Side-chain swaps in a minibinder against a Spirosomataceae START-like domain-containing protein

The starting design is a 64-residue helical minibinder, modelled lying with its first helix across its target, a START-like domain-containing protein from Spirosomataceae (the sequence shown may be a single domain of it). All structures and binding effects described here are computed, and none is measured.

Target sequence: MTKHKFVTEFPFKTSPKVLFNYINSAGGLQQWFANHVSIDSDQNYIFEWDETLHKATHVSRPGKSARFDFLDADEGNSLEFKLILGELDGSTYLRISDTSDNDDDDELQDLWEGLISDLKDIVGG

Starting binder sequence: SEEERRERQKRTIWRYFLIFLNHLRRRGLVDAAEAEAMRAAMRAAAGSRDEIREQYREFREKYR

Here is the predicted structure of the unmutated complex.
């Protein structure tokens, strides 16, 4: 059974170093992506959305990317945040890869635009 | 099977709805009572994948 992979990109004015803190840490993700984010004793990330908990493994490429592979009921779903330096304007781009059984790209784009708008407000663009 | 696929899609749509609802709550666009009403509407639609998908789409349009 093949999951659907949704990919989108957003430009940021802030530096990759600043942005990386918000995609690769529990405290950073808690500021824009989930109501609460913690790390358990097995080093898995636990995301809370509306009082429900969602556990994921975490793999990091320091300064470059963070990947979360969801477990248990969410098994097979994943998120990857990747930082890309724009060759023409020097802007930092955030590439989001969102893999799940959701194949509605328009709804996914709208959701990520809203979430990223919050992140842009935090980091100054 | 097709039934198993539809059940997985319902659980997935529910997860994205929760992410969306959390986003609205953080922006102050819905309060706790409104959030419970939205959850109830989603639960009422969960009889089929198509119904829950449509209910979620309606909420996304409302708060666009």

The middle of the binder's first helix covers the target's Trp49, Leu111 and Leu115. One end of that helix meets the target loop around Asp101, and the other reaches the target's Asp118. The second helix offers Arg39 to the target's Asp50, while arginines in and just after the third face an acidic stretch of the target from Asp103 to Asp110. Each design is built on and compared with the reference, the best design so far, which is initially the starting sequence.

1. Mutant R27D has sharply diminished predicted binding. In the reference, the binder's Arg27, on the first helix, forms a salt bridge with the target's Asp118 and a hydrogen bond with its Ser117. With aspartate there, the complex cannot be modelled reliably, so no new contacts can be described. Placing a negative charge opposite Asp118 is the likely cause, and the swap is dropped.

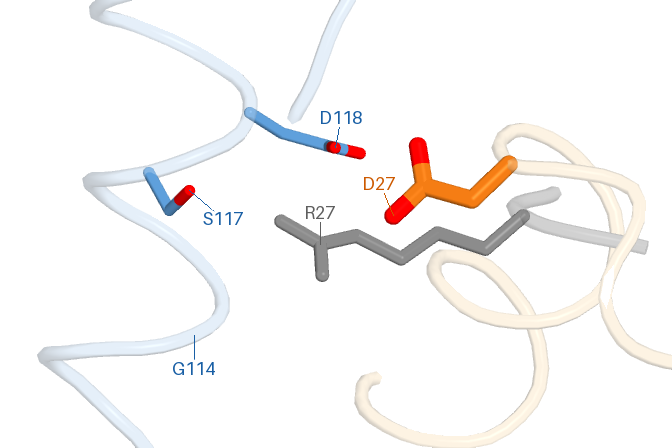
R27D near the target's Gly114, Ser117 and Asp118, with the old side chain in gray, the new one in orange and target residues in blue. Each close-up shows one of several predicted models, with close polar atoms joined by dashes; the text counts only contacts that most of the models share.

2. Given Y56F, the binder is predicted to bind the target better. Its Tyr56, on the third helix, only grazes the target's Glu107 and Leu111. Phenylalanine rests against Glu107, and the binder's Arg60 gains a salt bridge to the same glutamate. Removing the hydroxyl may let the ring and the nearby arginine settle more closely onto the target helix. This design becomes the reference.

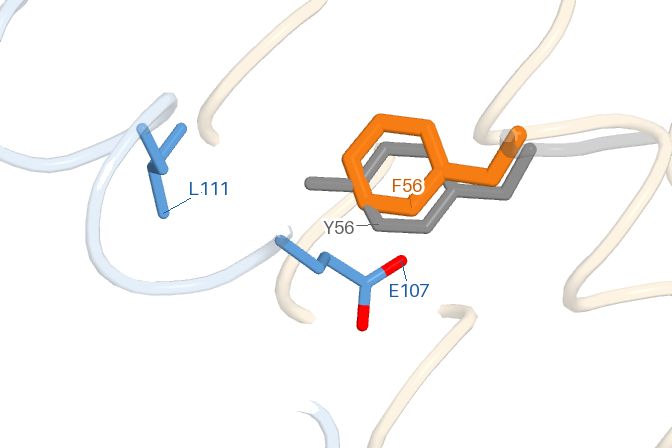
Y56F with the target's Glu107 and Leu111.

3. The R39D variant is predicted to bind less tightly than the reference. The binder's Arg39 lies against the target's Asp50 and pairs with its charge, whereas aspartate brings two negative groups together. The binder's Arg15 also loses its salt bridge to the target's Asp74. Exchanging attraction for repulsion plausibly explains the decline, and Arg39 stays.

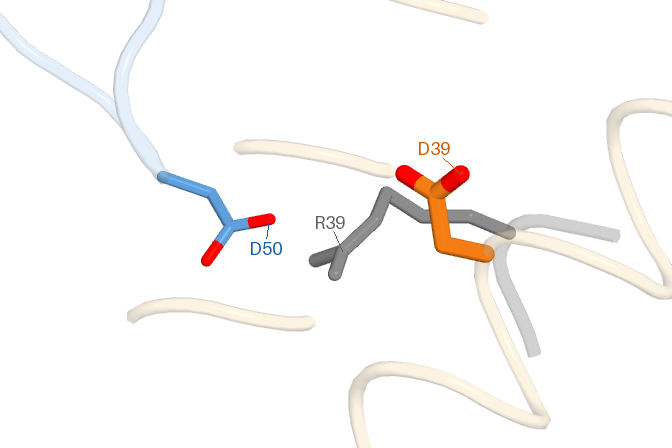
R39D with the target's Asp50.

4. With T12D, predicted binding goes up. The binder's Thr12, early in the first helix, simply touches the target's Asp101 and Asn102. Aspartate hydrogen-bonds to the target's Asn77 and to the backbone of Asp101, and the binder's Arg8 moves against Asp101 as well. These gains appear to outweigh both the like charge of Asp101 and the loss of the salt bridge from the binder's Arg15 to the target's Asp74. The swap joins Y56F in the reference.

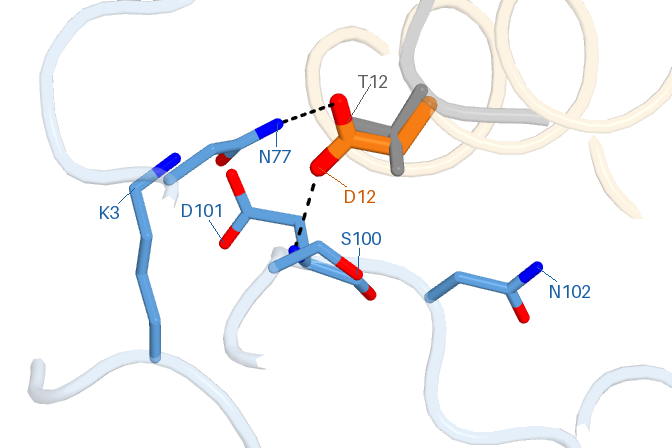
T12D with the target's Lys3, Asn77, Ser100, Asp101 and Asn102.

5. Mutant F56E shows diminished predicted binding. Like phenylalanine, the binder's new glutamate contacts the target's Glu107, but it brings a matching negative charge, and the binder's Arg53 loses its salt bridge to the target's Asp104. An uncharged ring seems better suited to this acidic surface, so Phe56 is retained.

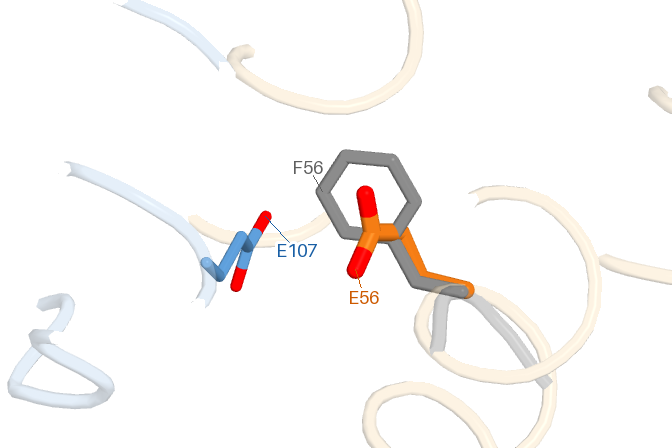
F56E with the target's Glu107.

6. If the binder is given F20A, it is predicted to bind worse. Its Phe20, midway along the first helix, leans on the target's Leu111, which alanine scarcely reaches. The neighbouring binder residue Ile19 also loses contact with the target's Leu115. Reduced cover of this hydrophobic patch probably costs more than is recovered by a new hydrogen bond from the binder's His23 to the backbone of the target's Gly114. The reference is unchanged.

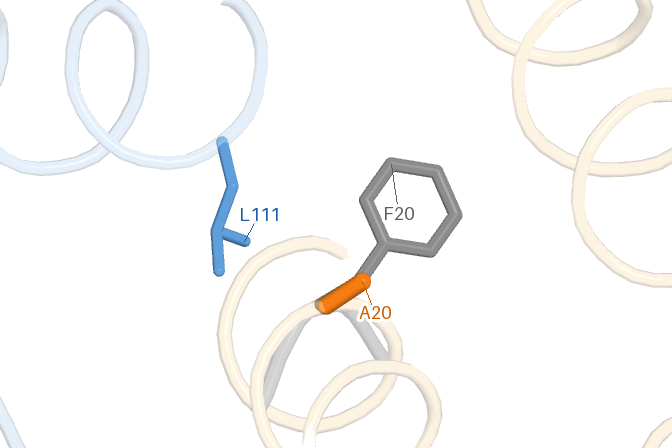
F20A with the target's Leu111.

7. The R60K variant is expected to bind far less tightly than the reference. The binder's Arg60, on the third helix, makes salt bridges to the target's Glu107 and Asp110. Lysine still touches Glu107 but pairs with neither, and the binder's Phe56 comes away from Glu107. Since the charge is conserved, the loss suggests a need for arginine's longer reach and broad guanidinium group. Arg60 is kept.

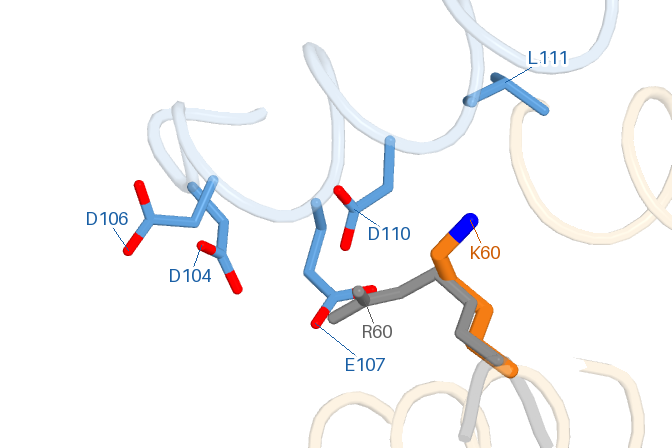
R60K with the target's Asp104, Asp106, Glu107, Asp110 and Leu111.

8. On making R15N/R39Y, predicted binding goes down. The binder's Asn15 keeps arginine's contact with the target's His54 and adds a hydrogen bond to its Asp74. The binder's Tyr39 replaces the salt bridge to the target's Asp50 with a hydrogen bond, and its Leu18 loses contact with that aspartate. Loss of the charge pair would agree with design 3, but the effects of the two swaps cannot be separated. Neither is carried forward.

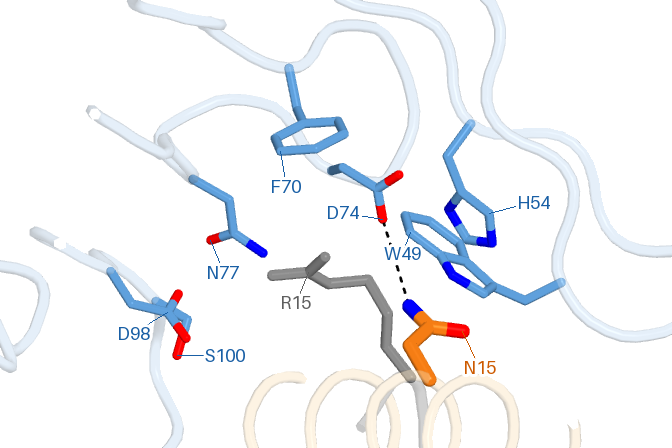
R15N with the target's Trp49, His54, Phe70, Asp74, Asn77, Asp98 and Ser100.

9. Mutant R15L has enhanced predicted binding. In the reference, the binder's Arg15 touches the target's His54 but has no salt bridge. Leucine fits against both His54 and the target's Trp49, and the binder's Arg26 gains a hydrogen bond to the backbone of the target's Ala34. A nonpolar side chain probably suits these rings better than an unpaired charge, even though the binder's Ile19 slips off the target's Leu115. This design is the new reference.

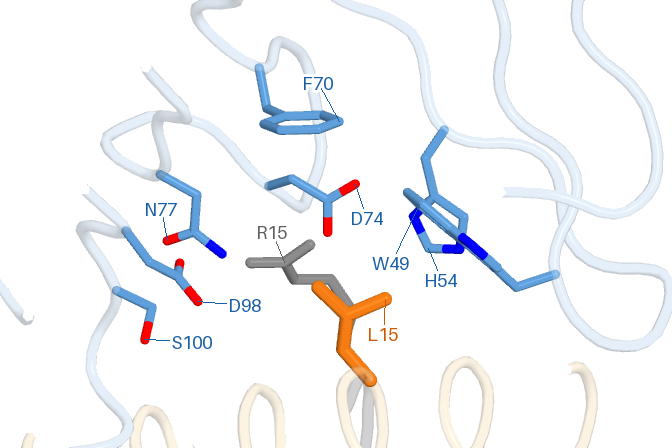
R15L with the target's Trp49, His54, Phe70, Asp74, Asn77, Asp98 and Ser100.

10. Given R8L/Y16E, the binder is expected to bind much worse. In its first helix, Arg8 forms a salt bridge with the target's Asp101, while Tyr16 hydrogen-bonds to the target's Asp98 and nestles among Ser100, Asn102, Leu108 and Leu111. Neither replacement holds a stable contact, and the binder adopts a different pose. Removing a positive charge and adding a negative one may both be unfavorable on this acidic face, although their shares are unknown. Both swaps are discarded.

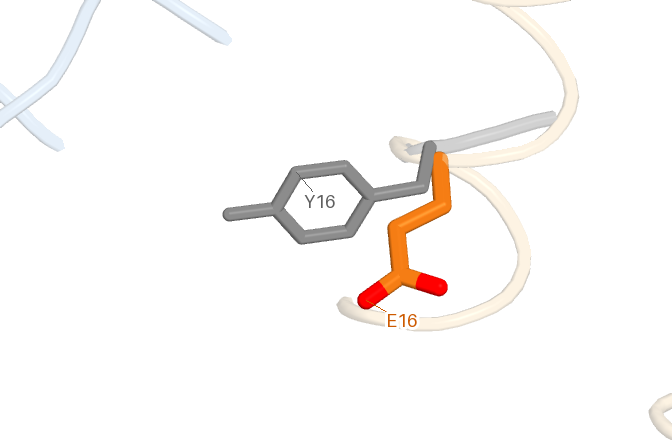
Y16E, with the old binder laid onto the new pose and no target residue close enough to be drawn.

11. The R39I variant is modelled as binding less tightly than the reference. Isoleucine hardly reaches the target's Asp50 and cannot replace the salt bridge. The binder's Leu21 and Leu18 also lose contact with the target's Asp50 and Thr52, respectively. Acidic, aromatic and aliphatic replacements have now all appeared in poorer designs, suggesting that a long, positive side chain matters here. Arg39 remains.

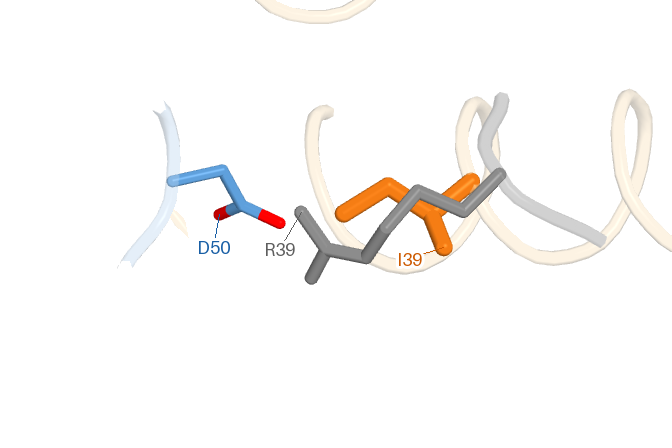
R39I with the target's Asp50.

12. With R27K, predicted binding stays about the same. The binder's lysine gives up arginine's hydrogen bond to the target's Ser117 but keeps the salt bridge to Asp118 and lies against that residue. Read with design 1, this suggests that position 27 chiefly needs positive charge and, unlike position 60, accepts either basic side chain. The reference keeps arginine.

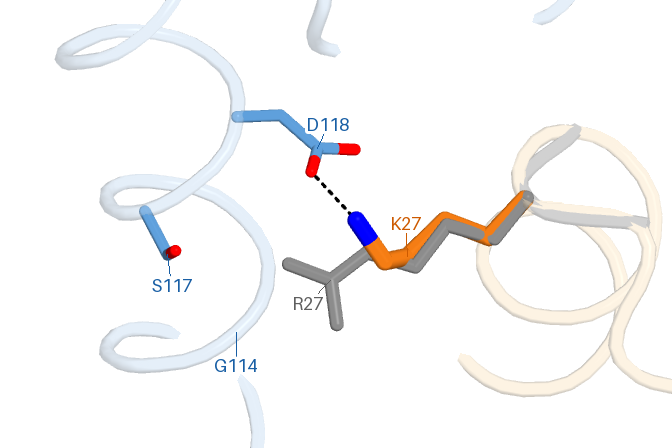
R27K with the target's Gly114, Ser117 and Asp118.

13. Mutant R53M has diminished computed binding. The binder's Arg53, on the third helix, pairs with Asp103 and Asp104 in a target loop. Methionine is long but uncharged and finds no lasting contact. A new salt bridge from the binder's Asp12 to the target's Lys3 apparently fails to compensate, and the swap is not kept.

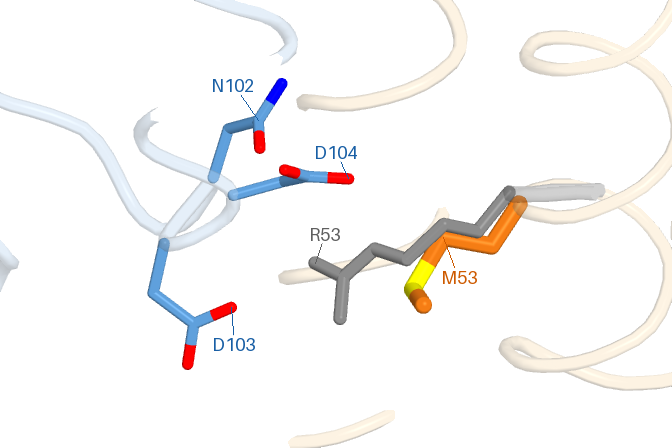
R53M with the target's Asn102, Asp103 and Asp104.

14. If the binder is given Y16S, it is predicted to bind far worse. Serine retains neither the tyrosine's hydrogen bond to the target's Asp98 nor its contacts with the surrounding residues, including Leu108 and Leu111, and the pose changes. This single swap shows that a change at position 16 is enough to displace the modelled binder, perhaps because serine is too short to reach a partner. The reference stands.

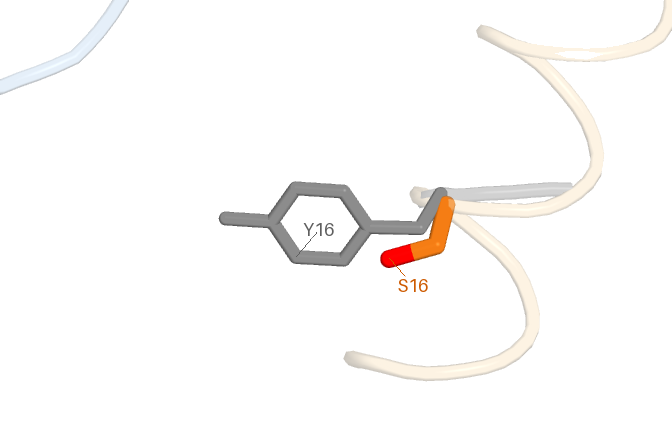
Y16S, with the old binder laid onto the new pose and no target residue near enough to be shown.

15. The Y16N/H23R variant is predicted to bind more tightly than the reference. The binder's Asn16 gives up most of the tyrosine's contacts but still touches the target's Leu111 and hydrogen-bonds to its Glu107. Further along the helix, Arg23 keeps histidine's contacts with the target's Gly114 and Leu115, replaces the hydrogen bond to Asp118 with a salt bridge, and bonds to the Gly114 backbone. The binder's Phe20 loses contact with Leu111. A neutral amide may find a partner where serine and glutamate do not, or arginine may offset the missing ring; neither swap is tested alone. Both enter the reference.

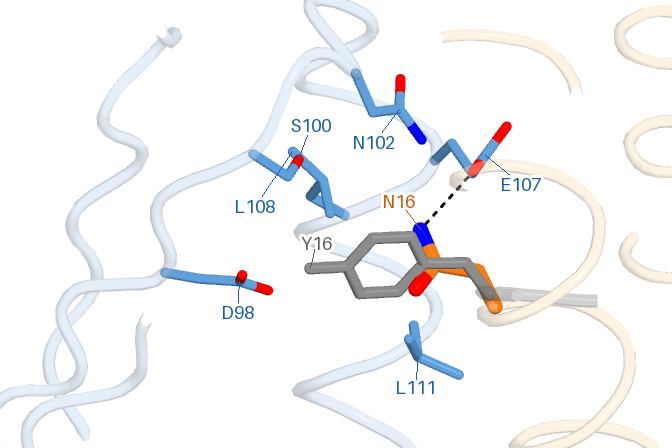
Y16N with the target's Asp98, Ser100, Asn102, Glu107, Leu108 and Leu111.

16. On making D12P, predicted binding falls steeply. The binder's Asp12 hydrogen-bonds to the target's Asn77 and to the backbone of Asp101 and Asn102. Proline only rests against the latter two, and the binder's Arg8 loses its salt bridge to Asp101. Because threonine is tolerated here without those hydrogen bonds, proline's tendency to distort a helix is a likely part of the explanation. Asp12 stays.

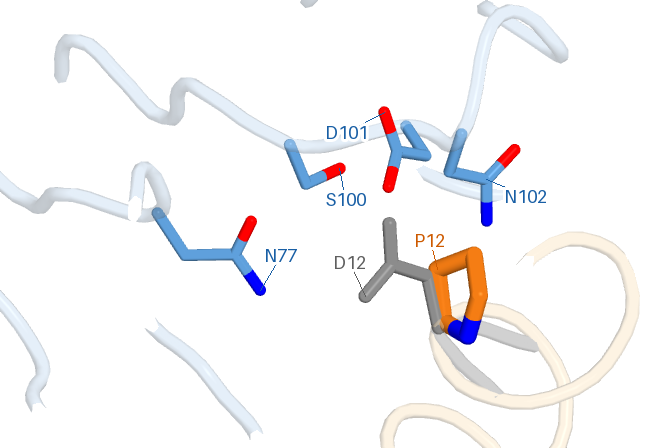
D12P with the target's Asn77, Ser100, Asp101 and Asn102.

17. Mutant D12S/L21A has roughly preserved predicted binding. The binder's Ser12 contacts the target's Asp101 and Asn102 without aspartate's hydrogen bonds, but also without its charge repulsion. The binder's Leu21 only brushes the target's Asp50, so alanine removes little. Aspartate therefore seems dispensable in this background, although the contacts do not explain why serine with L21A matches it when threonine earlier did not. Neither swap is adopted.

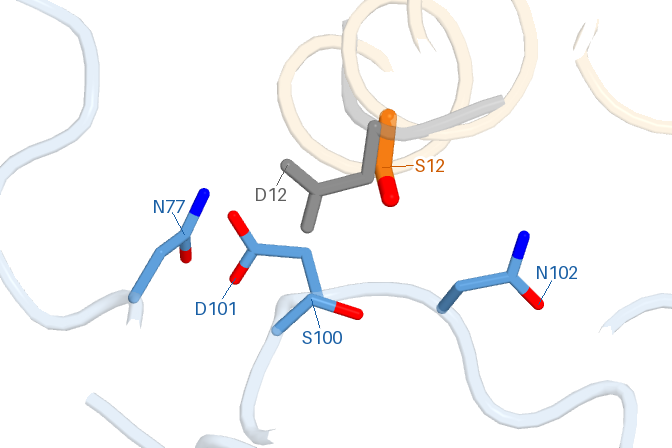
D12S with the target's Asn77, Ser100, Asp101 and Asn102.

18. Given R23M/R26Y, the binder is expected to bind about as well as the reference. Its Met23 still covers the target's Gly114 and Leu115 but loses the Asp118 salt bridge and the Gly114 hydrogen bond. Its Tyr26 abandons arginine's hydrogen bonds to the backbone of the target's Gln30, Gln31 and Ala34 and makes only glancing contacts. The binder's Arg27 takes over bonding to Gly114, which may cushion the loss, but the contacts do not fully account for the result. The reference is retained.

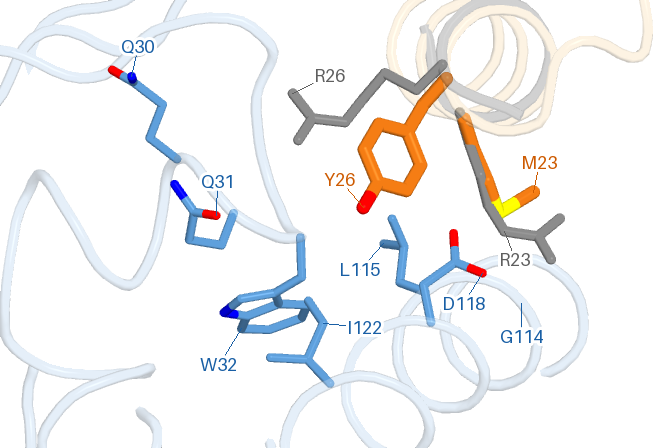
R23M/R26Y with the target's Gln30, Gln31, Trp32, Gly114, Leu115, Asp118 and Ile122.

The best design overall is design 15, which carries T12D/R15L/Y16N/H23R/Y56F. It is predicted to bind far better than the starting design, and its interface is modelled with confidence.

Final binder sequence: SEEERRERQKRDIWLNFLIFLNRLRRRGLVDAAEAEAMRAAMRAAAGSRDEIREQFREFREKYR

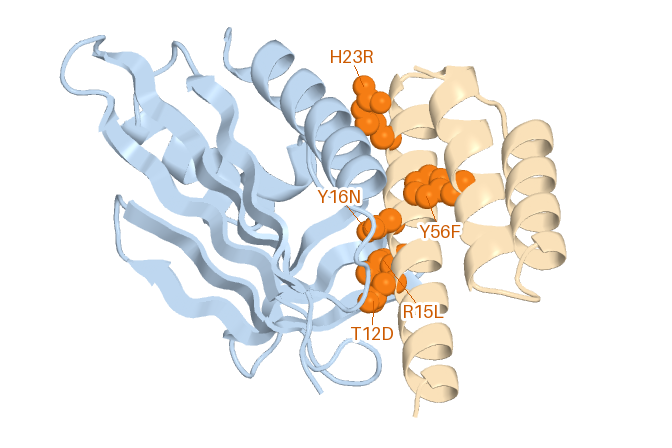
The whole final complex, with the target in pale blue, the binder in pale orange and side chains that differ from the start as orange spheres.

For this target, the predictions favor a nonpolar centre bordered by positive charges. At the centre, the binder's Leu15 and Ile19 cover the target's Trp49, His54, Leu111 and Leu115, and phenylalanine is preferred to alanine at binder position 20 and to tyrosine or glutamate at 56. Around it, the favored binder residues are arginine at 39 for the target's Asp50, at 53 for Asp103 and Asp104, and at 60 for the Glu107 and Asp110 region, with arginine or lysine at 27 for Asp118. Binder position 16 is sensitive, accommodating tyrosine, or asparagine in the company of Arg23. Position 12 does well with aspartate, which hydrogen-bonds to the target's Asp101 loop, or with serine alongside L21A, and positions 23 and 26 tolerate methionine and tyrosine together. The predictions disfavor acidic residues at binder positions 27, 39 and 56, uncharged ones at 39 and 53, lysine at 60, serine at 16, the R8L/Y16E pair and proline at 12.